Designing a minibinder against a DUF3168 domain-containing protein

The target is a DUF3168 domain-containing protein from Hyphomicrobiales. Its site combines an acidic helix, short stretches of strand, and loops rich in threonine and proline. A 79-residue helical minibinder meets it through binder helices 2 and 4.

Target sequence: MASPEAFDVIVDQIADRWTTTPVVFENDAFDLPETPAPFIYVEVFGDFFGQASIGDEPRDNNLWREGGQADFHVMTPNGTGSREARSLASQIAGLFRGQDIAGVSFLDASIGAGDPGRAFAGYYAMTATVNFERDE

Starting binder: DDDDETVAELVEAVLRAAEESPTALWPFLAERVRRDPERALRKLARADREGLFGEFADLVRWQIDVLASLHARRERRRQ

Modelled complex:
């Protein structure tokens, strides 16, 4: 699981900049509407936390870096094609990729068919994945 | 304040946005909550309890719940 600091940066960027759909996070309690409507489900993963610099003689002078990824699962109603899902995925990836936000560096993004860790009946998933790093 | 926008006026505006699309509804609700979170959420919750959103109640309630959760999360951090 990613650090609270990295997670909060993602939450704040979405709260401040995303205006198109609801966004929900893992472990949030909510009841989806009976008629499917577009939304984004976010999962944030920590991949590593380790020494980011090498070669300094006292090792405790090296930087320590957290790395992880954010999966933005764009959920759209089944049977409505994939264009809206691709558009939303591209838009939310664009809020992050290539930016340094509040001490978190958001790196490469990719978009592909999604497999969120929670099932959403009646929805098609398209996932934007953005890698990030944060130095301590 | 609340008196200048009646519950009826709020409900009419919400229903008009919801009728257009779920994606038209979200920015409308999000903007009101951003301006005055506690007042907006209270008025919306009251309207929902009174059944005023009709056929859109399910959609509106969900979006209200998402906004309330987001607000609560950010509020806890600021304290």
């Amino acid at each position: 699981m990613a650090s609270p600091e990295a997670f909060d940066v993602i939450v704040d960027q979405i709260a401040d900049r995303w205006t198109t759909t609801p966004v929900v996070f893992e472990n949030d309690a909510f009841d989806l509407p009976e008629t499917p409507a577009p939304f984004i489900y976010v999962e944030v993963f920590g991949d590593f936390f380790g020494q980011a610099s090498i070669g300094d003689e006292p090792r405790d002078n090296n930087l320590w870096r957290e790395g992880g990824q954010a999966d933005f699962h764009v959920m759209t109603p089944n049977g409505t094609g994939s264009r809206e899902a691709r558009s939303l995925a591209s838009q939310i990836a664009g809020l992050f990729r290539g930016q340094d936000i509040a001490g978190v560096s958001f790196l490469d993004a990719s978009i592909g068919a999604g497999d969120p860790g929670r099932a959403f009946a009646g929805y098609y998933a398209m996932t934007a994945t953005v890698n990030f790093e944060r130095d301590e | 304040d609340d008196d200048d926008e009646t519950v009826a006026e709020l409900v009419e505006a919400v229903l008009r946005a919801a009728e257009e699309s779920p994606t038209a509804l979200w920015p409308f609700l999000a903007e009101r909550v951003r301006r005055d979170p506690e007042r907006a959420l209270r008025k919306l919750a009251r309207a929902d309890r009174e059944g005023l959103f009709g056929e859109f109640a399910d959609l509106v309630r969900w979006q209200i719940d998402v906004l309330a959760s987001l607000h609560a999360r950010r509020e806890r951090r600021r304290q």

All structures and binding effects here are computed, not measured in a laboratory. Each mutant is made from and compared with the parent, the best design so far.

1. The first mutant changes S to R at position 69 and R to I at position 73, in helix 4. S69 grazes target D28, while R73 forms a salt bridge with D28 and lies against target F7 and V11. Predicted binding is weaker. R69 reaches D28 and hydrogen-bonds to the target A29 backbone, but I73 keeps only V11. Losing the salt bridge may be the cost, though the mutations are not separated.

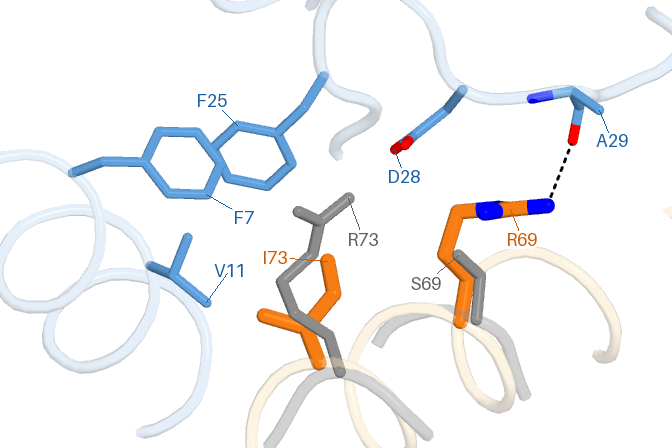
S69R and R73I near target F7, V11, D28 and A29, with old side chains gray, new ones orange and target residues blue. Each close-up shows one of several predicted models, with close polar atoms joined by dashes; the discussion ignores those that don't recur across predictions.

2. Position 69, lightly touching target D28, now goes from S to P. Predicted affinity is much lower, and no reliable bound arrangement emerges. Proline cannot donate a backbone hydrogen bond, so it probably disrupts helix 4.

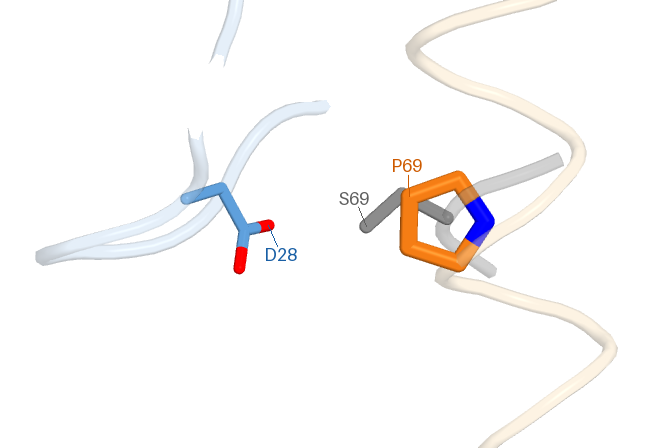
S69P beside target D28.

3. In helix 2, P becomes G at position 22, where the ring rests against target A37. The mutation is predicted to be harmful, and the binder's placement becomes uncertain. Glycine may both remove a nonpolar contact and loosen the helix.

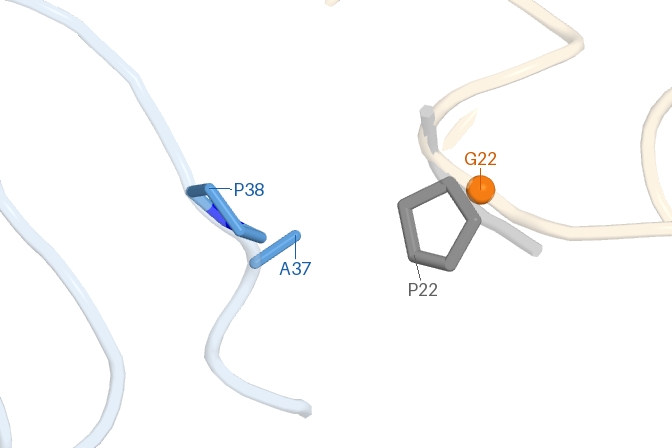
P22G with target A37 and P38.

4. This mutant pairs D to S at position 58 with V to A at position 66. D58 touches target P33 and hydrogen-bonds to the E34 backbone, close to that residue's negative charge; V66 covers target P22 and V24. Predicted binding is reduced. S58 keeps the hydrogen bond but leaves P33, and A66 only brushes target V23 and V24. Lost nonpolar contact may outweigh any relief of repulsion.

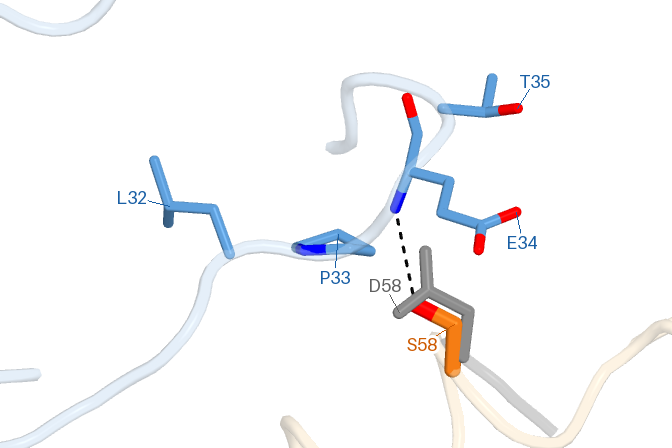
D58S beside target P33 and E34.

5. Next comes R to G at position 73, the binder's link to target F7, V11 and D28. Predicted binding is far weaker, with no dependable model of the complex. Glycine offers neither arginine's charge nor its long nonpolar stem, and may also destabilize the helix.

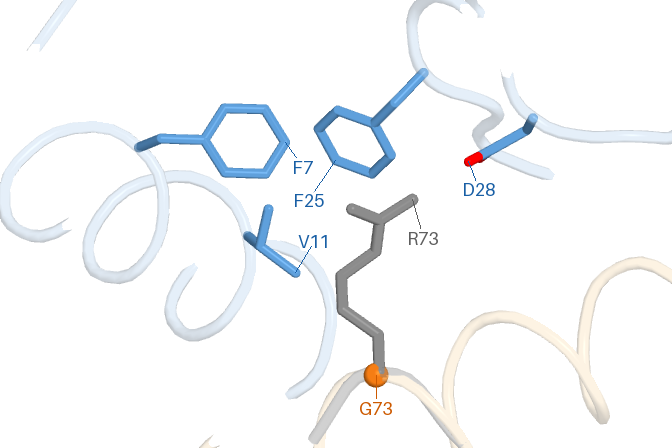
R73G with target F7, V11 and D28.

6. W changes to L at position 26 in helix 2. The tryptophan lies along target T19 to P22 and hydrogen-bonds to the T21 backbone. Predicted affinity is lower. Leucine loses that bond and the T20 contact, and binder V66 slips off target V24. A branched aliphatic side chain may fit this loop less well than a flat ring.

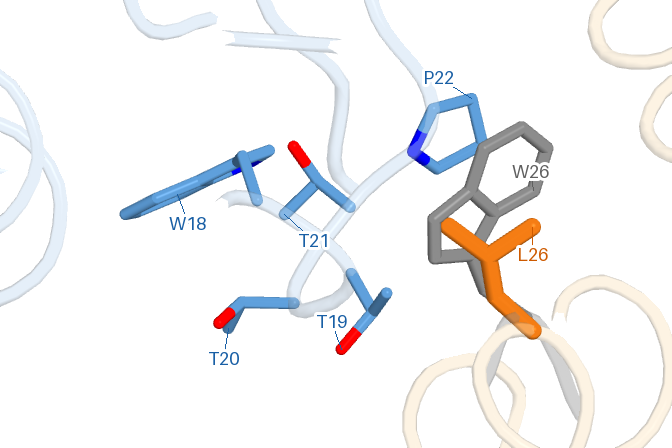
W26L against target T19 to P22.

7. Here T becomes N at position 23, and W becomes Y at position 26. T23 skims target T20, P38 and E84, while W26 holds the T19 to P22 loop. Predicted binding is stronger, and both mutations enter the parent. N23 settles against target P38, and binder A30 and L59 gain target T19 and P33, although contacts with target A15, V24 and A37 fade. Y26 touches the same residues that leucine did, so its contacts do not explain the gain, and neither mutation can take sole credit.

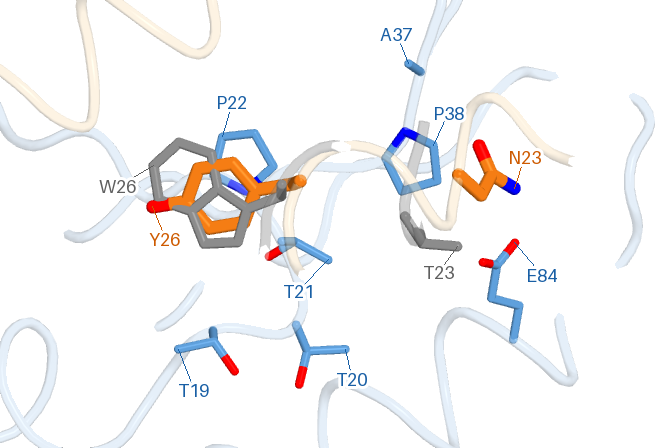
T23N and W26Y with target T19 to P22, P38 and E84.

8. L is replaced by Q at position 70, which in this parent only grazes target V11, A15 and F25. Predicted binding is essentially unchanged, so the parent stays. Q70 meets A15, while binder R73 and R74 lose their contacts with V11 and A15, respectively, perhaps an even trade.

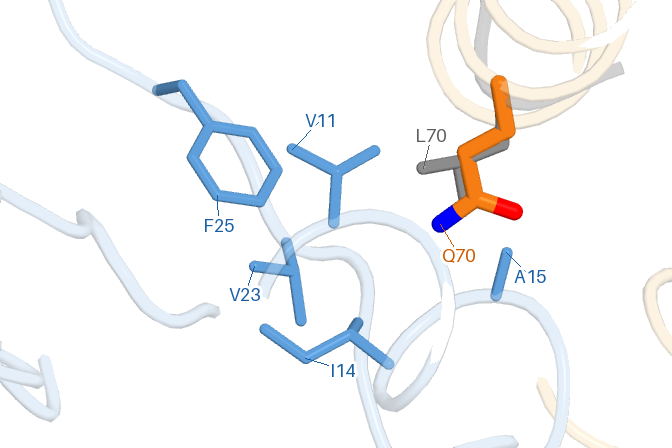
L70Q near target V11, A15 and F25.

9. Position 26 goes from Y to H. The tyrosine touches target T19, T21 and P22. Predicted affinity is higher, and H26 is carried forward. Histidine restores the T20 contact and the hydrogen bond to the T21 backbone. Nearby, binder N23 bonds to target E84, and binder P22 meets target A37 and P38. Tryptophan also bonded to T21, so the advantage may lie in doing so with a compact ring that lets its neighbors settle.

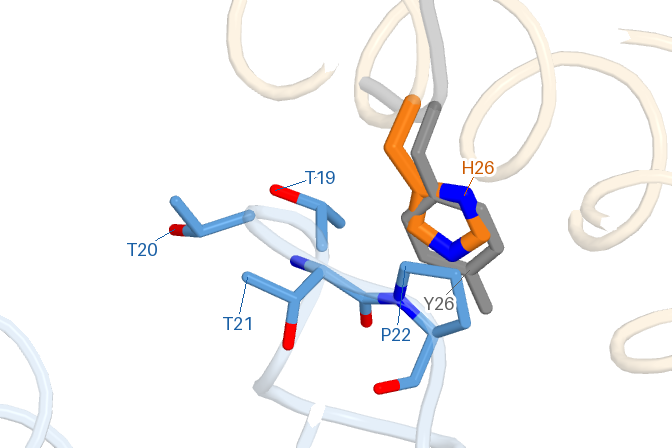
Y26H along target T19 to P22.

10. The mutations are A to F at position 30, which touches target T19, and V to Y at position 66, which touches target P22 and V24. Predicted binding is sharply reduced. Binder F30 still meets T19, but Y66 trades V24 for V23. Binder H26 loses its packing with T19, and binder P22 leaves target A37 and P38. The added bulk at either position may displace helix 2.

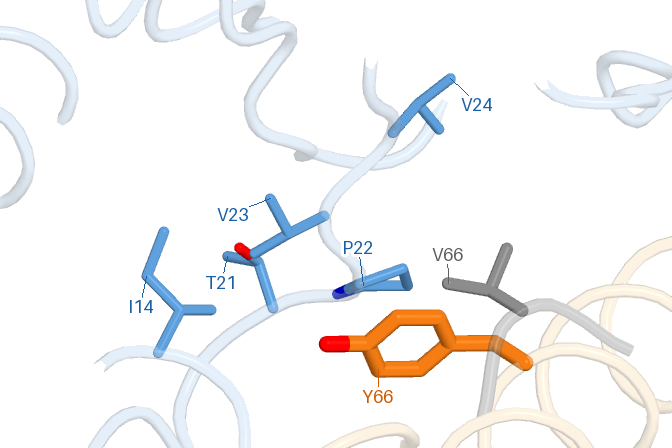
V66Y with target P22, V23 and V24.

11. W gives way to F at position 62, nestled among target P22, D31, L32, P33 and F39. The mutation is predicted to be harmless but brings no clear gain, so W62 stays. Phenylalanine keeps all these neighbors except D31, suggesting that a smaller aromatic ring can cover this mostly nonpolar patch.

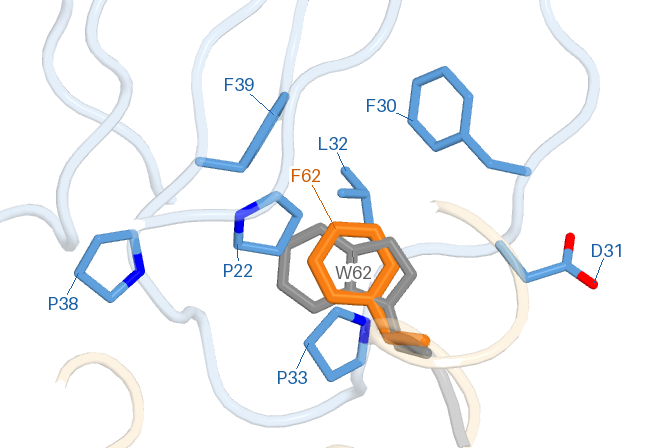
W62F among target P22, D31, L32, P33 and F39.

12. In helix 2, P changes to S at position 27, which rests against target T19. This is predicted to be helpful, and S27 joins the parent. Serine hydrogen-bonds to the T19 backbone, including through its own main chain, and binder H26 now bonds there too. Replacing proline frees a backbone NH and adds a hydroxyl, which probably suits the loop's exposed polar groups.

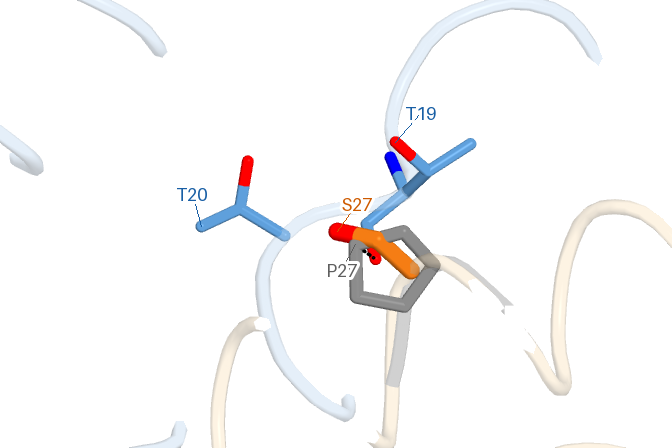
P27S beside target T19 and T20.

13. This mutant combines H to Y at position 26 with W to L at position 62. H26 bonds to the backbone of target T19 and T21; W62 touches target P22, F30 to P33, and F39. Predicted affinity is far lower. Y26 makes neither hydrogen bond, L62 retains only target F30 and P33, and binder N23 loses target E84. Tyrosine already trailed histidine in mutant 9, and leucine's poorer coverage probably adds to the loss.

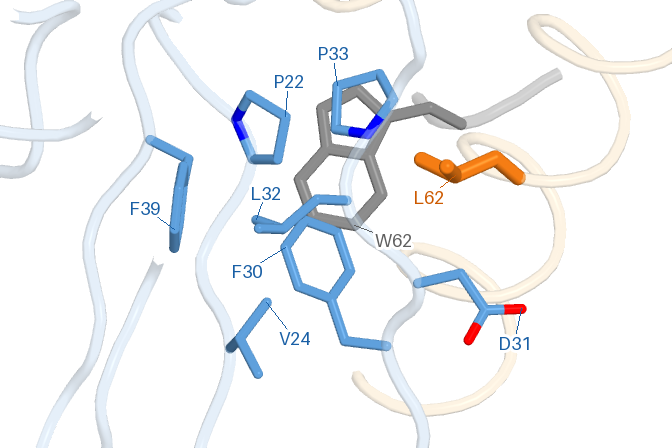
W62L with target P22, F30, L32, P33 and F39.

14. L becomes G at position 59, and R becomes Y at position 73. L59 just brushes target A37, whereas R73 engages target F7, V11 and D28. Predicted binding is much weaker, and the complex cannot be modelled reliably. Tyrosine cannot replace the salt bridge, consistent with the other losses at 73, but glycine may also weaken helix 4.

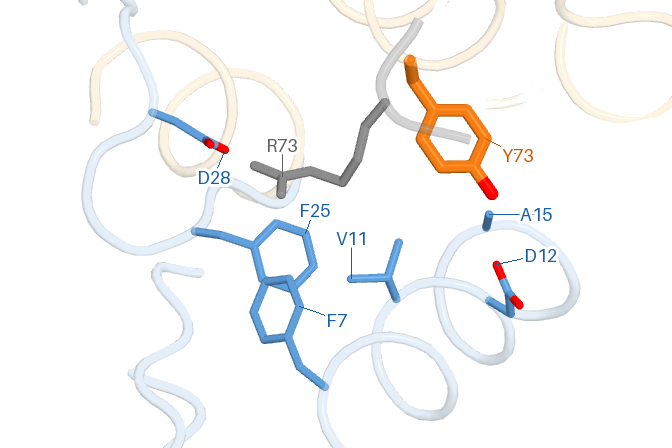
R73Y laid onto the parent's pose, near target F7, V11 and D28.

15. E is swapped for D at position 31, a helix 2 residue with no lasting hold on the target. Predicted binding is about the same, and the parent keeps E31. Aspartate likewise makes no persistent contact and preserves the negative charge.

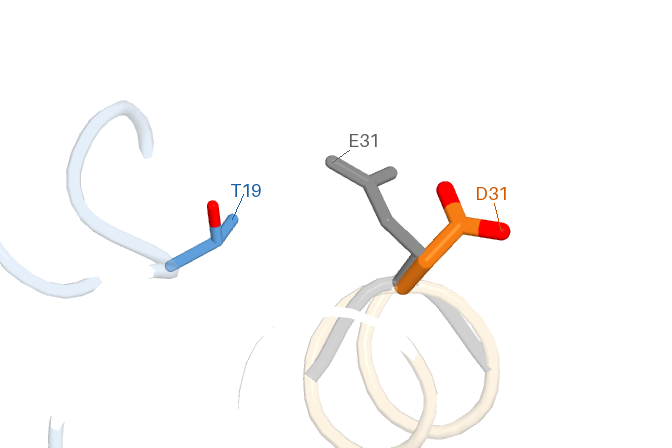
E31D with target T19.

16. The same position, still without a stable target contact, changes from E to K. This is predicted to be very harmful, and no trustworthy bound structure results. Interface contacts do not explain this. The charge reversal might disturb the binder itself, where R34 and R35 lie about a helical turn away.

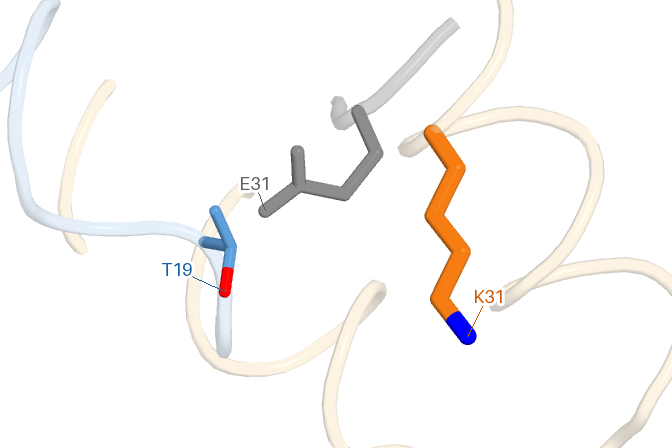
E31K laid onto the parent's pose, with target T19.

The best design is mutant 12. Relative to the start, it carries T to N at position 23, W to H at 26 and P to S at 27. Its predicted binding is far stronger than the starting binder's, and its interface is modelled with confidence.

Final binder: DDDDETVAELVEAVLRAAEESPNALHSFLAERVRRDPERALRKLARADREGLFGEFADLVRWQIDVLASLHARRERRRQ

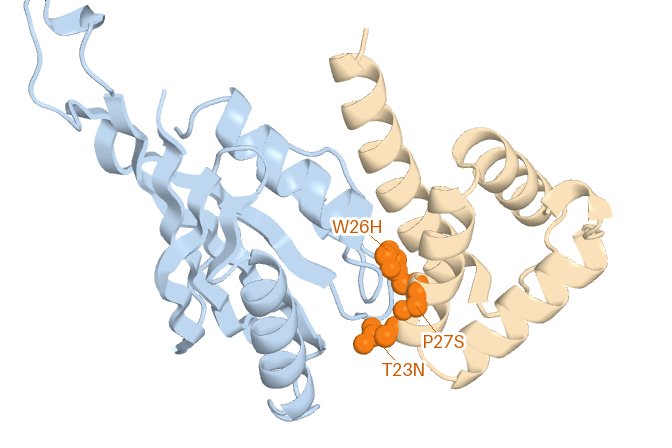
The whole final complex, with the target pale blue, the binder pale orange and side chains that differ from the start as orange spheres.

On helix 2, the predictions favor compact polar side chains along the target's T19 to P22 loop: histidine at 26 and serine at 27, both bonding to its backbone. Beside them, binder P22 meets target A37 and P38, and N23, never tested alone, reaches target E84.

On helix 4, they favor an aromatic W or F at 62 against target P22, L32, P33 and F39, with valine at 66 over target P22 and V24. Arginine is preferred at 73, where it pairs with target D28 and covers F7 and V11. Binder R74 and R77 form salt bridges with target D8, D12 and D16, though neither was varied. Position 70 accepts leucine or glutamine.

The predictions argue against glycine at binder positions 22 or 73, leucine at 26, proline at 69 and lysine at 31. Evidence from paired mutations also discourages leucine at 62, shrinking or enlarging 66, and added bulk at 30.